Binder design against RecX from Nitrospira, one mutation at a time

The target is the regulatory protein RecX from Nitrospira, or possibly one domain of it. RecX proteins are best known for regulating RecA, the bacterial recombination protein. Everything below, from the shapes of the complexes to the changes in binding, is calculated by a computational model; none of it has been measured in a laboratory.

Target sequence: MTSGRIGRSDRVVKQPLQEEGKWLQLAVGYLAVRDRTSLQVRHLLHRKGVSRTQIERVVRRLFQLGYLNDRAYAERWITGRLARRPTGRERLKAELAEKGIDPATIEDLLRNLPDEMTLARSALDVLRRTGREMTPIQTVRRLRQRGFDEETIRCMIGEDRLTHEGPGS

The binder is a small helical protein of 64 residues, with a loop at its start, a first helix, a second loop and a second helix.

Starting binder: PPSFFGSFSREQRRETRRFLRRKRRRRRRLGEENPNEFDEEDLRELFRFLERLAEEARRRRRRR

Computed backbone of the complex, before any changes:
Amino acid sequence: MTSGRIGRSDRVVKQPLQEEGKWLQLAVGYLAVRDRTSLQVRHLLHRKGVSRTQIERVVRRLFQLGYLNDRAYAERWITGRLARRPTGRERLKAELAEKGIDPATIEDLLRNLPDEMTLARSALDVLRRTGREMTPIQTVRRLRQRGFDEETIRCMIGEDRLTHEGPGS
Amino acid sequence: PPSFFGSFSREQRRETRRFLRRKRRRRRRLGEENPNEFDEEDLRELFRFLERLAEEARRRRRRR
Repeated sequence: MTSGRIGRSDRVVKQPLQEEGKWLQLAVGYLAVRDRTSLQVRHLLHRKGVSRTQIERVVRRLFQLGYLNDRAYAERWITGRLARRPTGRERLKAELAEKGIDPATIEDLLRNLPDEMTLARSALDVLRRTGREMTPIQTVRRLRQRGFDEETIRCMIGEDRLTHEGPGS
Repeated sequence: PPSFFGSFSREQRRETRRFLRRKRRRRRRLGEENPNEFDEEDLRELFRFLERLAEEARRRRRRR
């Protein structure tokens, strides 16, 4: 009597390395295009339907390999962001949080930046060089839009008024 | 001071893109149905490649 054909499913039991490796390969390809945060990688994998457990395994591996480094990402981003368009510290904090940088890292990085007044002076200098002449009201609006706090804006306008007040006619 | 983070990250990405392209081309040439879906051997090669690249970058930083 000939043995019958095995009737079990053709589904192969996945090895832990093969499953993690598949998603690692996808994430590495994503990172190969440009810098990404761990949150951005988690979102990619989530959109692909990857389980939370597997997402965290992949992200952990990428951290171990040095392919993810949220602090390094934030440092590079801050440098480029401030060089293009100086912003207030609260706006910078909000933008970093949106990218998934943890609060402790954000606070540490902000501690190493110039104070709010120094950043505001830089922003004002840029606005005056690259923009049309502005009234004090327009200046306040522009600084507020860049995320500087009201105390700093008031100090900047007060200093500017003292510097630009000439003899009355 | 030198841009540690920018130089390392850019070079690492470039080498990674090159590795991935070479692997996909080879799988395509061999008639693989899904050249973007690496088998177990390719994944091991990827892991070794990533580890080697990371170690090379660490050695480069130490020479400074």

The site on the target has two sides. One is a helix running from Q18 to V33, which offers greasy side chains such as L24, V28 and L31 alongside polar ones such as Q18, K22 and Q25. The other is formed by the helix residues R61, Q64 and L65, the loop from G66 to N69, and then A72 and R76. Y67, in that loop, is a large aromatic residue with a polar tip. In the starting model, the binder's R13, T16 and R17 on helix 1 sit near the target's A32, its loop residue F38 rests on Q25, and L43, L46, F47 and L50 on helix 2 face the target's G21, L24, Q25, V28, R61, L65 and Y67.

Each trial changes one or two binder residues in the current lead, meaning the best design so far. A change that improves the prediction is kept; otherwise the current lead stays as it is.

Trial 1. Two mutations come together: S7G in the first loop and L20F on helix 1. S7 has no steady contact with the target, and L20 only grazes the target's V28 and G29. The pair is expected to enhance affinity, and the new design becomes the current lead. G7 now shares a backbone-to-backbone hydrogen bond with the target's G66, while F20 lies against Q25, V28 and G29. Nearby, F8 gains contact with L31 and A32, though T16 loses its hydrogen bond to Y67. The larger F20 probably covers more greasy surface than leucine did, but the two mutations were not tested apart, so neither can claim the gain.

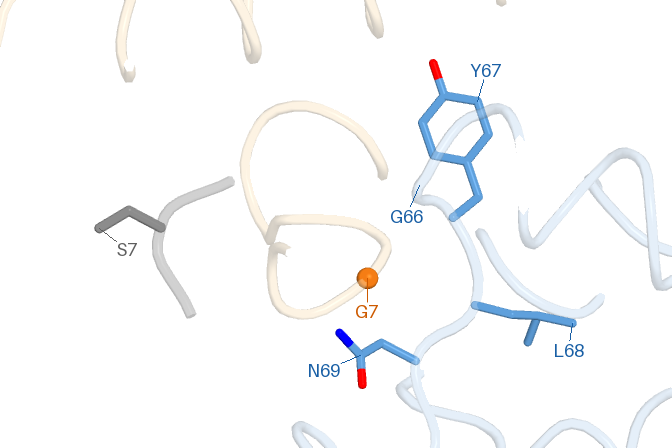
S7G in the first loop of the binder, with the old side chain in gray, the new one in orange, and the target's G66, Y67, L68 and N69 in blue. Each close-up shows one of several predicted models, with close polar atoms joined by dashes; only those that persist from model to model count as bonds in the text.

Trial 2. L46N and L53R both fall on helix 2. L46 packs against the target's Q25, and L53 makes only slight contact with Y67. Together they are predicted to be strongly harmful, so the current lead stays. N46 now hydrogen-bonds to Y67, R53 finds no steady partner, and the whole binder shifts in its modelled position. E40 picks up a salt bridge with R61, but G7 loses its bond with G66 and T16 its contact with A32. Replacing two greasy residues with polar ones likely weakens the packing of helix 2, though the trial cannot say which mutation matters more.

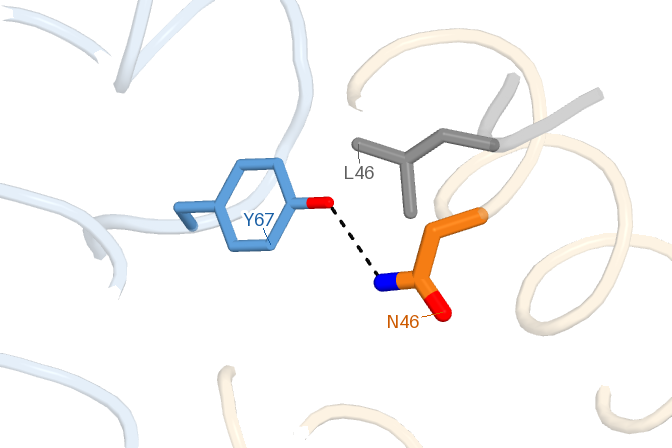
L46N on helix 2 of the binder, shown with the target's Y67.

Trial 3. F8L shortens a side chain in the first loop. In the current lead, F8 packs against the target's V28, L31, A32 and Y67. The mutation is expected to reduce affinity, and it is not kept. L8 still reaches L31 and Y67 but no longer V28 or A32, and the backbone hydrogen bonds from L50 and A54 to Y67 disappear as well. A plausible reason is that leucine, being smaller than phenylalanine, covers less of this greasy patch.

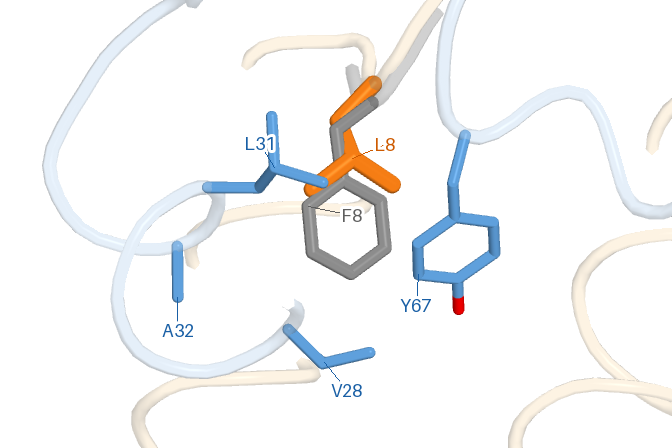
F8L in the first loop, shown with the target's V28, L31, A32 and Y67.

Trial 4. F8L returns, now joined by F38L in the second loop. F8 has the same four neighbors as before, and F38 packs against the target's Q25. This pair is predicted to be strongly harmful, a heavier loss than F8L alone against the same lead, which stays in place. L8 now touches only Y67. L38 keeps its contact with Q25 and even gains a backbone hydrogen bond to it, so the listed contacts do not explain the added cost. The comparison does suggest that F38L brings harm of its own, at least alongside F8L.

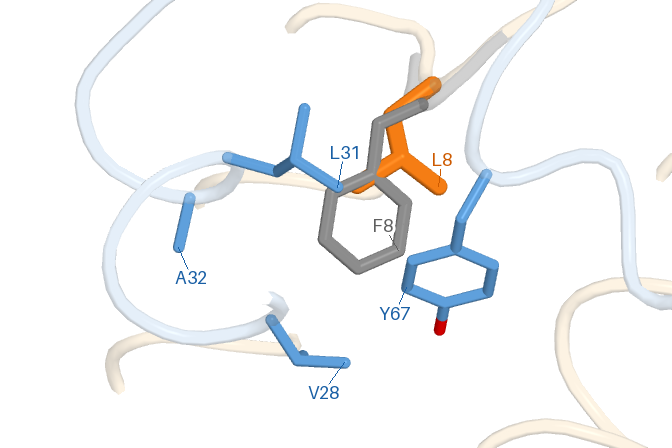
F8L, here made together with F38L, shown with the target's V28, L31, A32 and Y67.

Trial 5. R17F swaps a charged residue on helix 1 for an aromatic one. The side chain of R17 hydrogen-bonds to the backbone of the target's A32 and also packs against that residue. The change is expected to reduce affinity, so R17 remains. F17 still packs against A32 but cannot make the side chain's hydrogen bond, and R13 loses its contact with L31. G7 gains a backbone bond with Y67, which evidently does not compensate. The lost hydrogen bond is the likeliest cause.

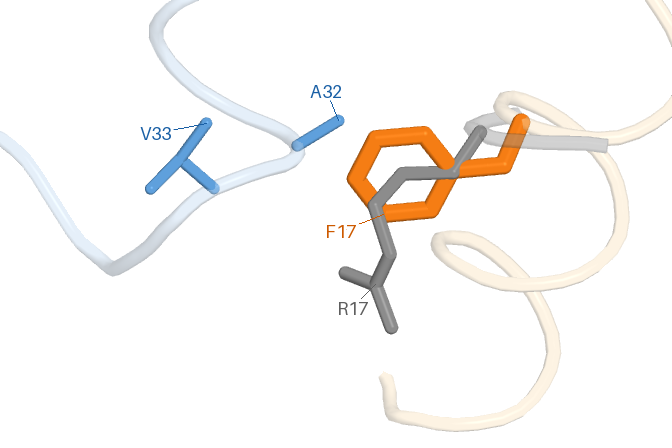
R17F on helix 1, shown with the target's A32 and V33.

Trial 6. F38H puts a smaller, more polar ring at the loop position that packs against the target's Q25. It is predicted to be strongly harmful, and the current lead holds. H38 has no steady contact with the target. The neighboring N36 loses its backbone hydrogen bond to Q25, and R17 loses its packing on A32; a new hydrogen bond from the binder's K23 to Q25 is the only gain. Histidine is still a ring, so ring shape alone seems not to be enough here; the greasy bulk of phenylalanine probably matters too.

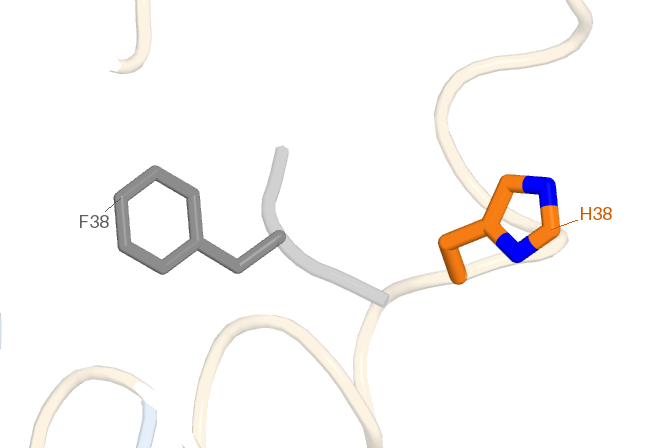
F38H in the second loop, where no target residue lies close enough to be drawn.

Trial 7. F47L and L50M are made together on helix 2. F47 only brushes the target's L24 and R61, whereas L50 packs against L24, V28 and Y67 and gives Y67 a backbone hydrogen bond. The pair is expected to reduce affinity, and neither mutation is carried forward. L47 makes equally light contact with L17, L24 and R61. M50 packs against V28, L65 and Y67 but loses its hydrogen bond, as does A54, and the binder shifts. The weakened hold on Y67 may explain the loss, but the trial does not separate the two mutations.

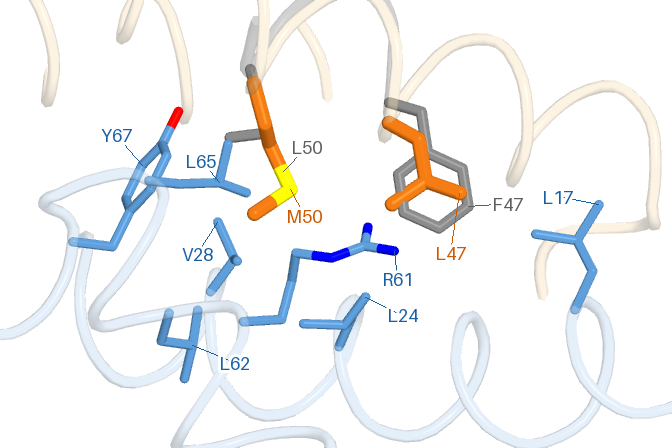
F47L and L50M on helix 2, shown with the target's L17, L24, V28, R61, L62, L65 and Y67.

Trial 8. N36R adds a long, positively charged side chain to the second loop. N36 meets the target through its backbone, which hydrogen-bonds to Q25. The mutation is predicted to be harmless, with no clear gain, so N36 stays. R36 keeps the same backbone bond. Since the contact does not come from the side chain, changing the side chain would be expected to matter little.

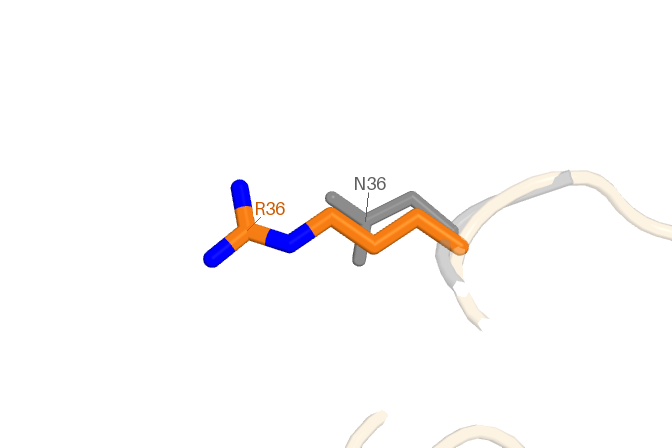
N36R in the second loop, where no target residue lies close enough to be drawn.

Trial 9. F47S replaces a large aromatic residue on helix 2 with a small polar one. F47 makes only light contact with the target's L24 and R61. The mutation is expected to enhance affinity, and S47 enters the current lead. S47 itself has no steady contact in this model, but E51 on the same helix now forms a salt bridge with R61. Removing the bulky ring may leave R61 freer to pair with the opposite charge on E51.

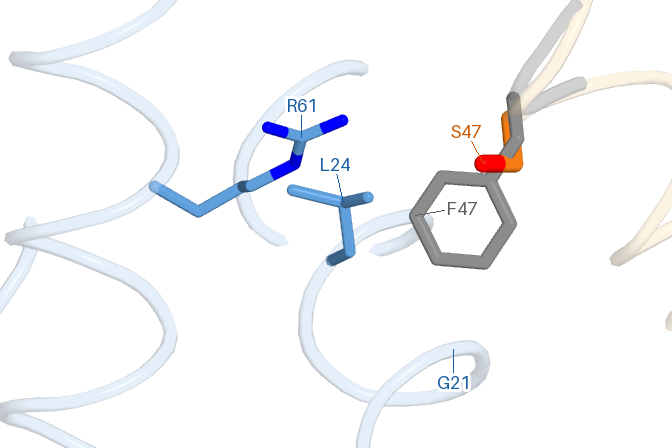
F47S on helix 2, shown with the target's G21, L24 and R61.

Trial 10. L50Y places a bulkier aromatic residue, with a polar tip, in the middle of helix 2. L50 packs against the target's L24, V28 and Y67 and hydrogen-bonds to Y67 through its backbone. The mutation is predicted to be strongly harmful, and L50 is retained. The model no longer settles on a position for the binder it can trust, so there are no new contacts to read. Tyrosine may simply be too large for this spot.

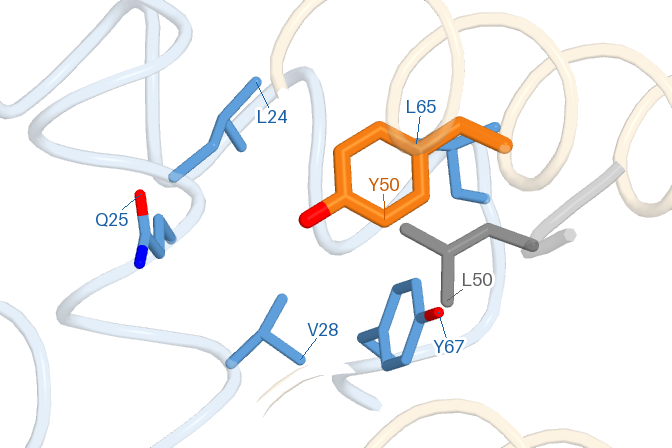
L50Y on helix 2, shown with the target's L24, Q25, V28, L65 and Y67.

Trial 11. F8M returns to the first loop, this time with a slender, flexible greasy side chain. F8 packs against the target's V28, L31, A32 and Y67, and its backbone bonds with that of Y67. The change is expected to enhance affinity, making M8 part of the current lead. M8 keeps L31, Y67 and the backbone bond but gives up V28 and A32, while A54 gains contact with Y67. Leucine kept much the same side-chain neighbors in trial 3 and fared worse, so these contacts do not explain the difference. That earlier test was also made with F47 still present.

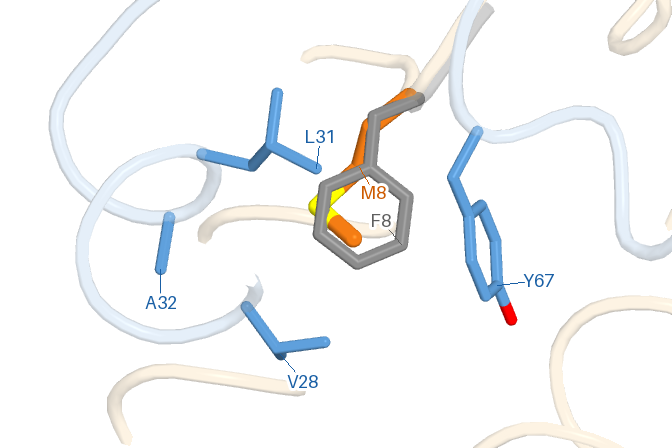
F8M in the first loop, shown with the target's V28, L31, A32 and Y67.

Trial 12. F20M makes a similar exchange on helix 1. F20 packs against the target's Q25, V28 and G29. The mutation is predicted to be harmless and offers no reason to replace F20. M20 keeps Q25 and V28 and loses only G29. Both side chains are large and greasy, which probably lets either serve here.

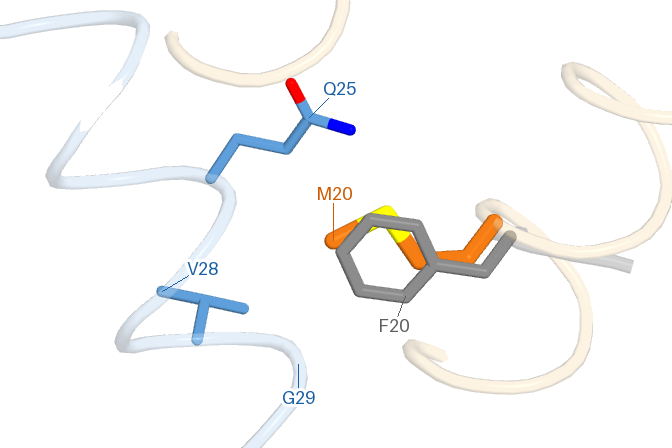
F20M on helix 1, shown with the target's Q25, V28 and G29.

Trial 13. G6P in the first loop is paired with R48A on helix 2. G6 gives a backbone hydrogen bond to the target's R76, while R48 has no steady contact. Together they are predicted to be harmless, and the current lead is unchanged. P6 preserves the bond to R76, A48 touches nothing, and E51 additionally packs against L65. With the main contact at position 6 intact, a flat result is unsurprising.

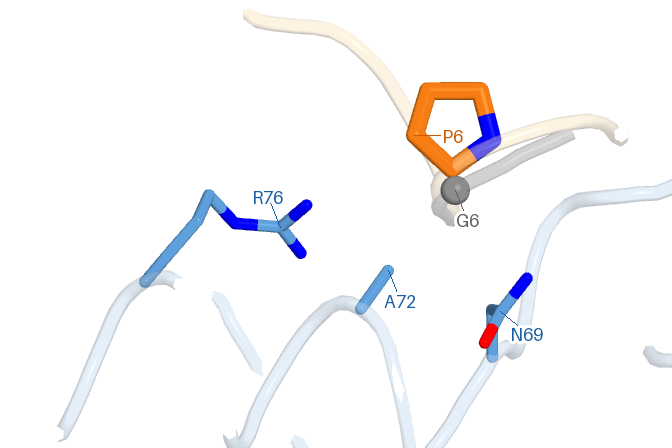
G6P, here made together with R48A, shown with the target's N69, A72 and R76.

Trial 14. G6P is now made alone, again at the residue whose backbone bonds to the target's R76. By itself it is also predicted to be harmless, so G6 stays. The bond to R76 survives once more, E51 again packs against L65, and E40 touches Q18. Proline appears tolerable here, probably because the backbone contact is kept.

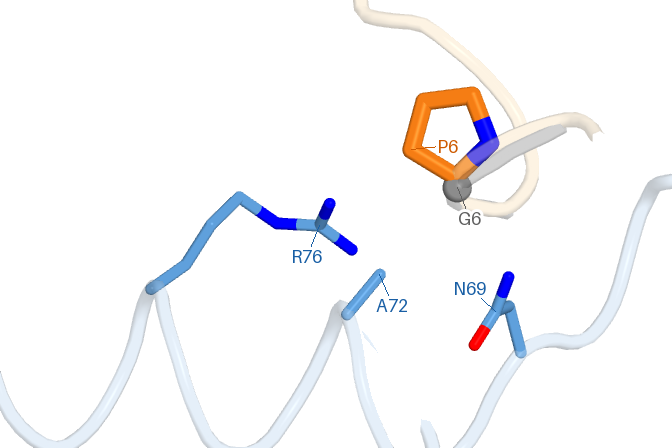
G6P made alone, shown with the target's N69, A72 and R76.

Trial 15. F38E puts a negative charge where F38 packs against the target's Q25. It is expected to reduce affinity, and F38 stays. E38 has no steady contact. N36 loses its backbone bond to Q25, L43 its contact with K22, and A54 its contact with Y67, while K23 gains a hydrogen bond to Q25. As with histidine, the likely problem is the loss of a large greasy side chain.

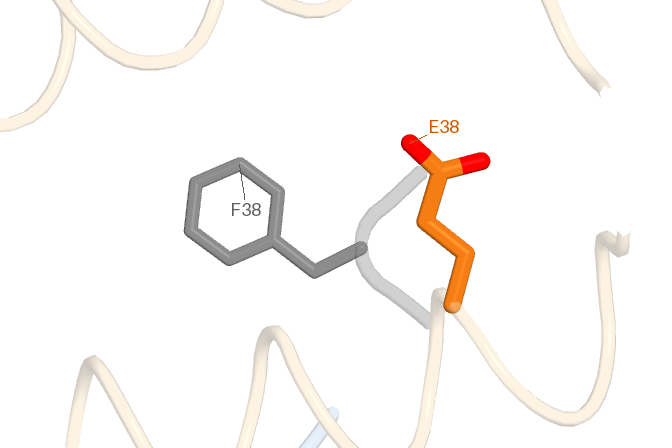
F38E in the second loop, where no target residue lies close enough to be drawn.

Trial 16. S47I restores a greasy residue on helix 2. In the current lead, S47 hydrogen-bonds to the target's R61. The mutation is expected to reduce affinity, leaving S47 in place. I47 only skims L24 and R61, and the salt bridge between E51 and R61 is lost, along with the contacts from L43 to Q25 and from A54 to Y67. Isoleucine cannot offer R61 a hydrogen bond from its side chain, which probably contributes.

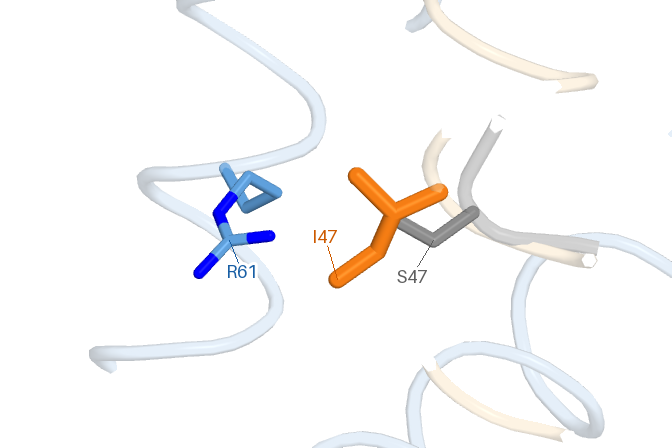
S47I on helix 2, shown with the target's R61.

Trial 17. D39S in the second loop is combined with R58W near the end of the binder's contact surface on helix 2. D39 has no steady contact, and R58 barely reaches the target's Q64 and L65. The pair is predicted to be harmless, and neither mutation is adopted. S39 and W58 both lack steady contacts. Little was at stake at either position, so little appears to change.

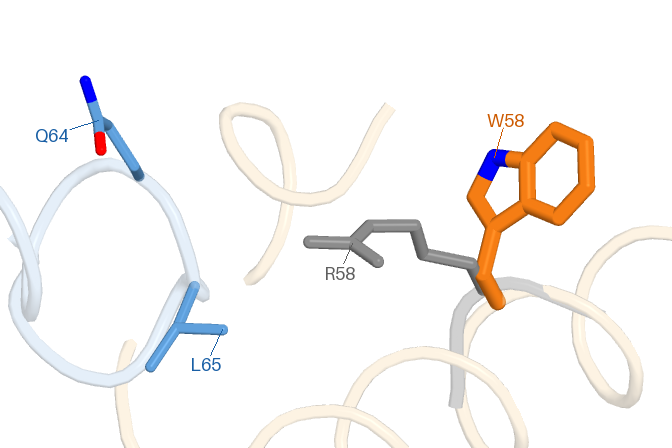
R58W, here made together with D39S, shown with the target's Q64 and L65.

Trial 18. N36D gives the second loop a negative charge at the residue whose backbone bonds to the target's Q25. It is predicted to be harmless, and N36 stays. D36 keeps the backbone bond, just as R36 did. Two side chains of opposite charge give the same outcome, which supports the idea that the backbone does the work here.

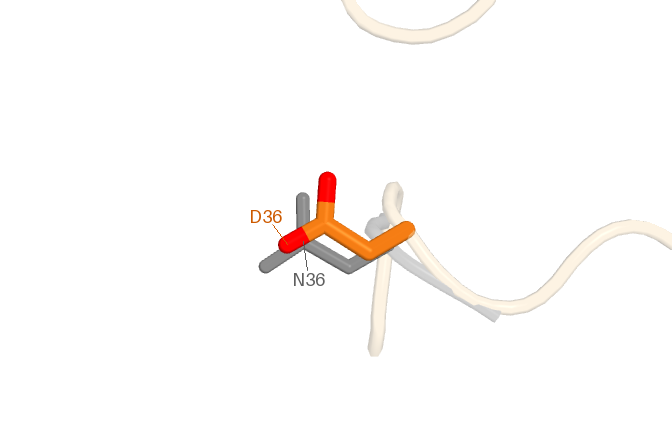
N36D in the second loop, where no target residue lies close enough to be drawn.

The best design overall is the one from trial 11, which carries S7G, F8M, L20F and F47S. It is predicted to bind far better than the starting binder, and the model is confident in its interface.

Final binder: PPSFFGGMSREQRRETRRFFRRKRRRRRRLGEENPNEFDEEDLRELSRFLERLAEEARRRRRRR

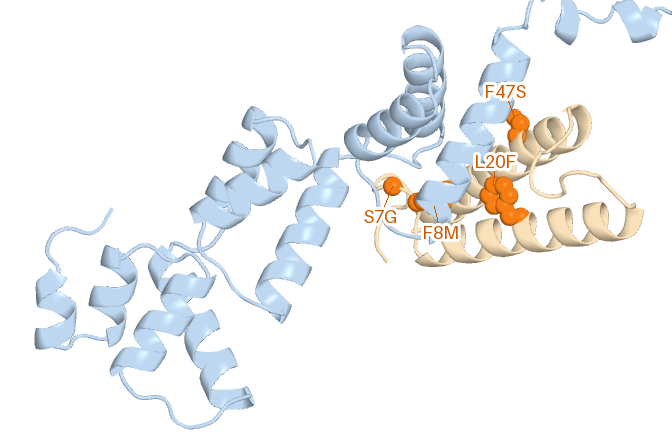
The whole final complex, with the target in pale blue, the binder in pale orange, and the side chains that differ from the start as orange spheres.

What the predictions favor for this target is a binder that fills the greasy patches and also answers the polar residues around them. On helix 2, L50 should stay leucine: tyrosine is expected to be very costly, and methionine did poorly, though only alongside F47L. L46 also seems worth keeping greasy, with the caution that L46N was tested only with L53R. In the second loop, position 38 calls for phenylalanine against the target's Q25; histidine and glutamate both look harmful, and leucine probably does too. On helix 1, position 20 accepts phenylalanine or methionine, while R17 is best kept for its hydrogen bond to the backbone of A32. Position 8 favors methionine over phenylalanine, with leucine doubtful.

Near the target's R61, a small polar residue at position 47 and a negative charge at E51 are the favored combination, and bulky greasy residues at 47 are best avoided. Positions 6 and 36 meet the target through their backbones, so the side chains tried there make little difference. G7 also makes a backbone contact, but its benefit was never separated from that of L20F.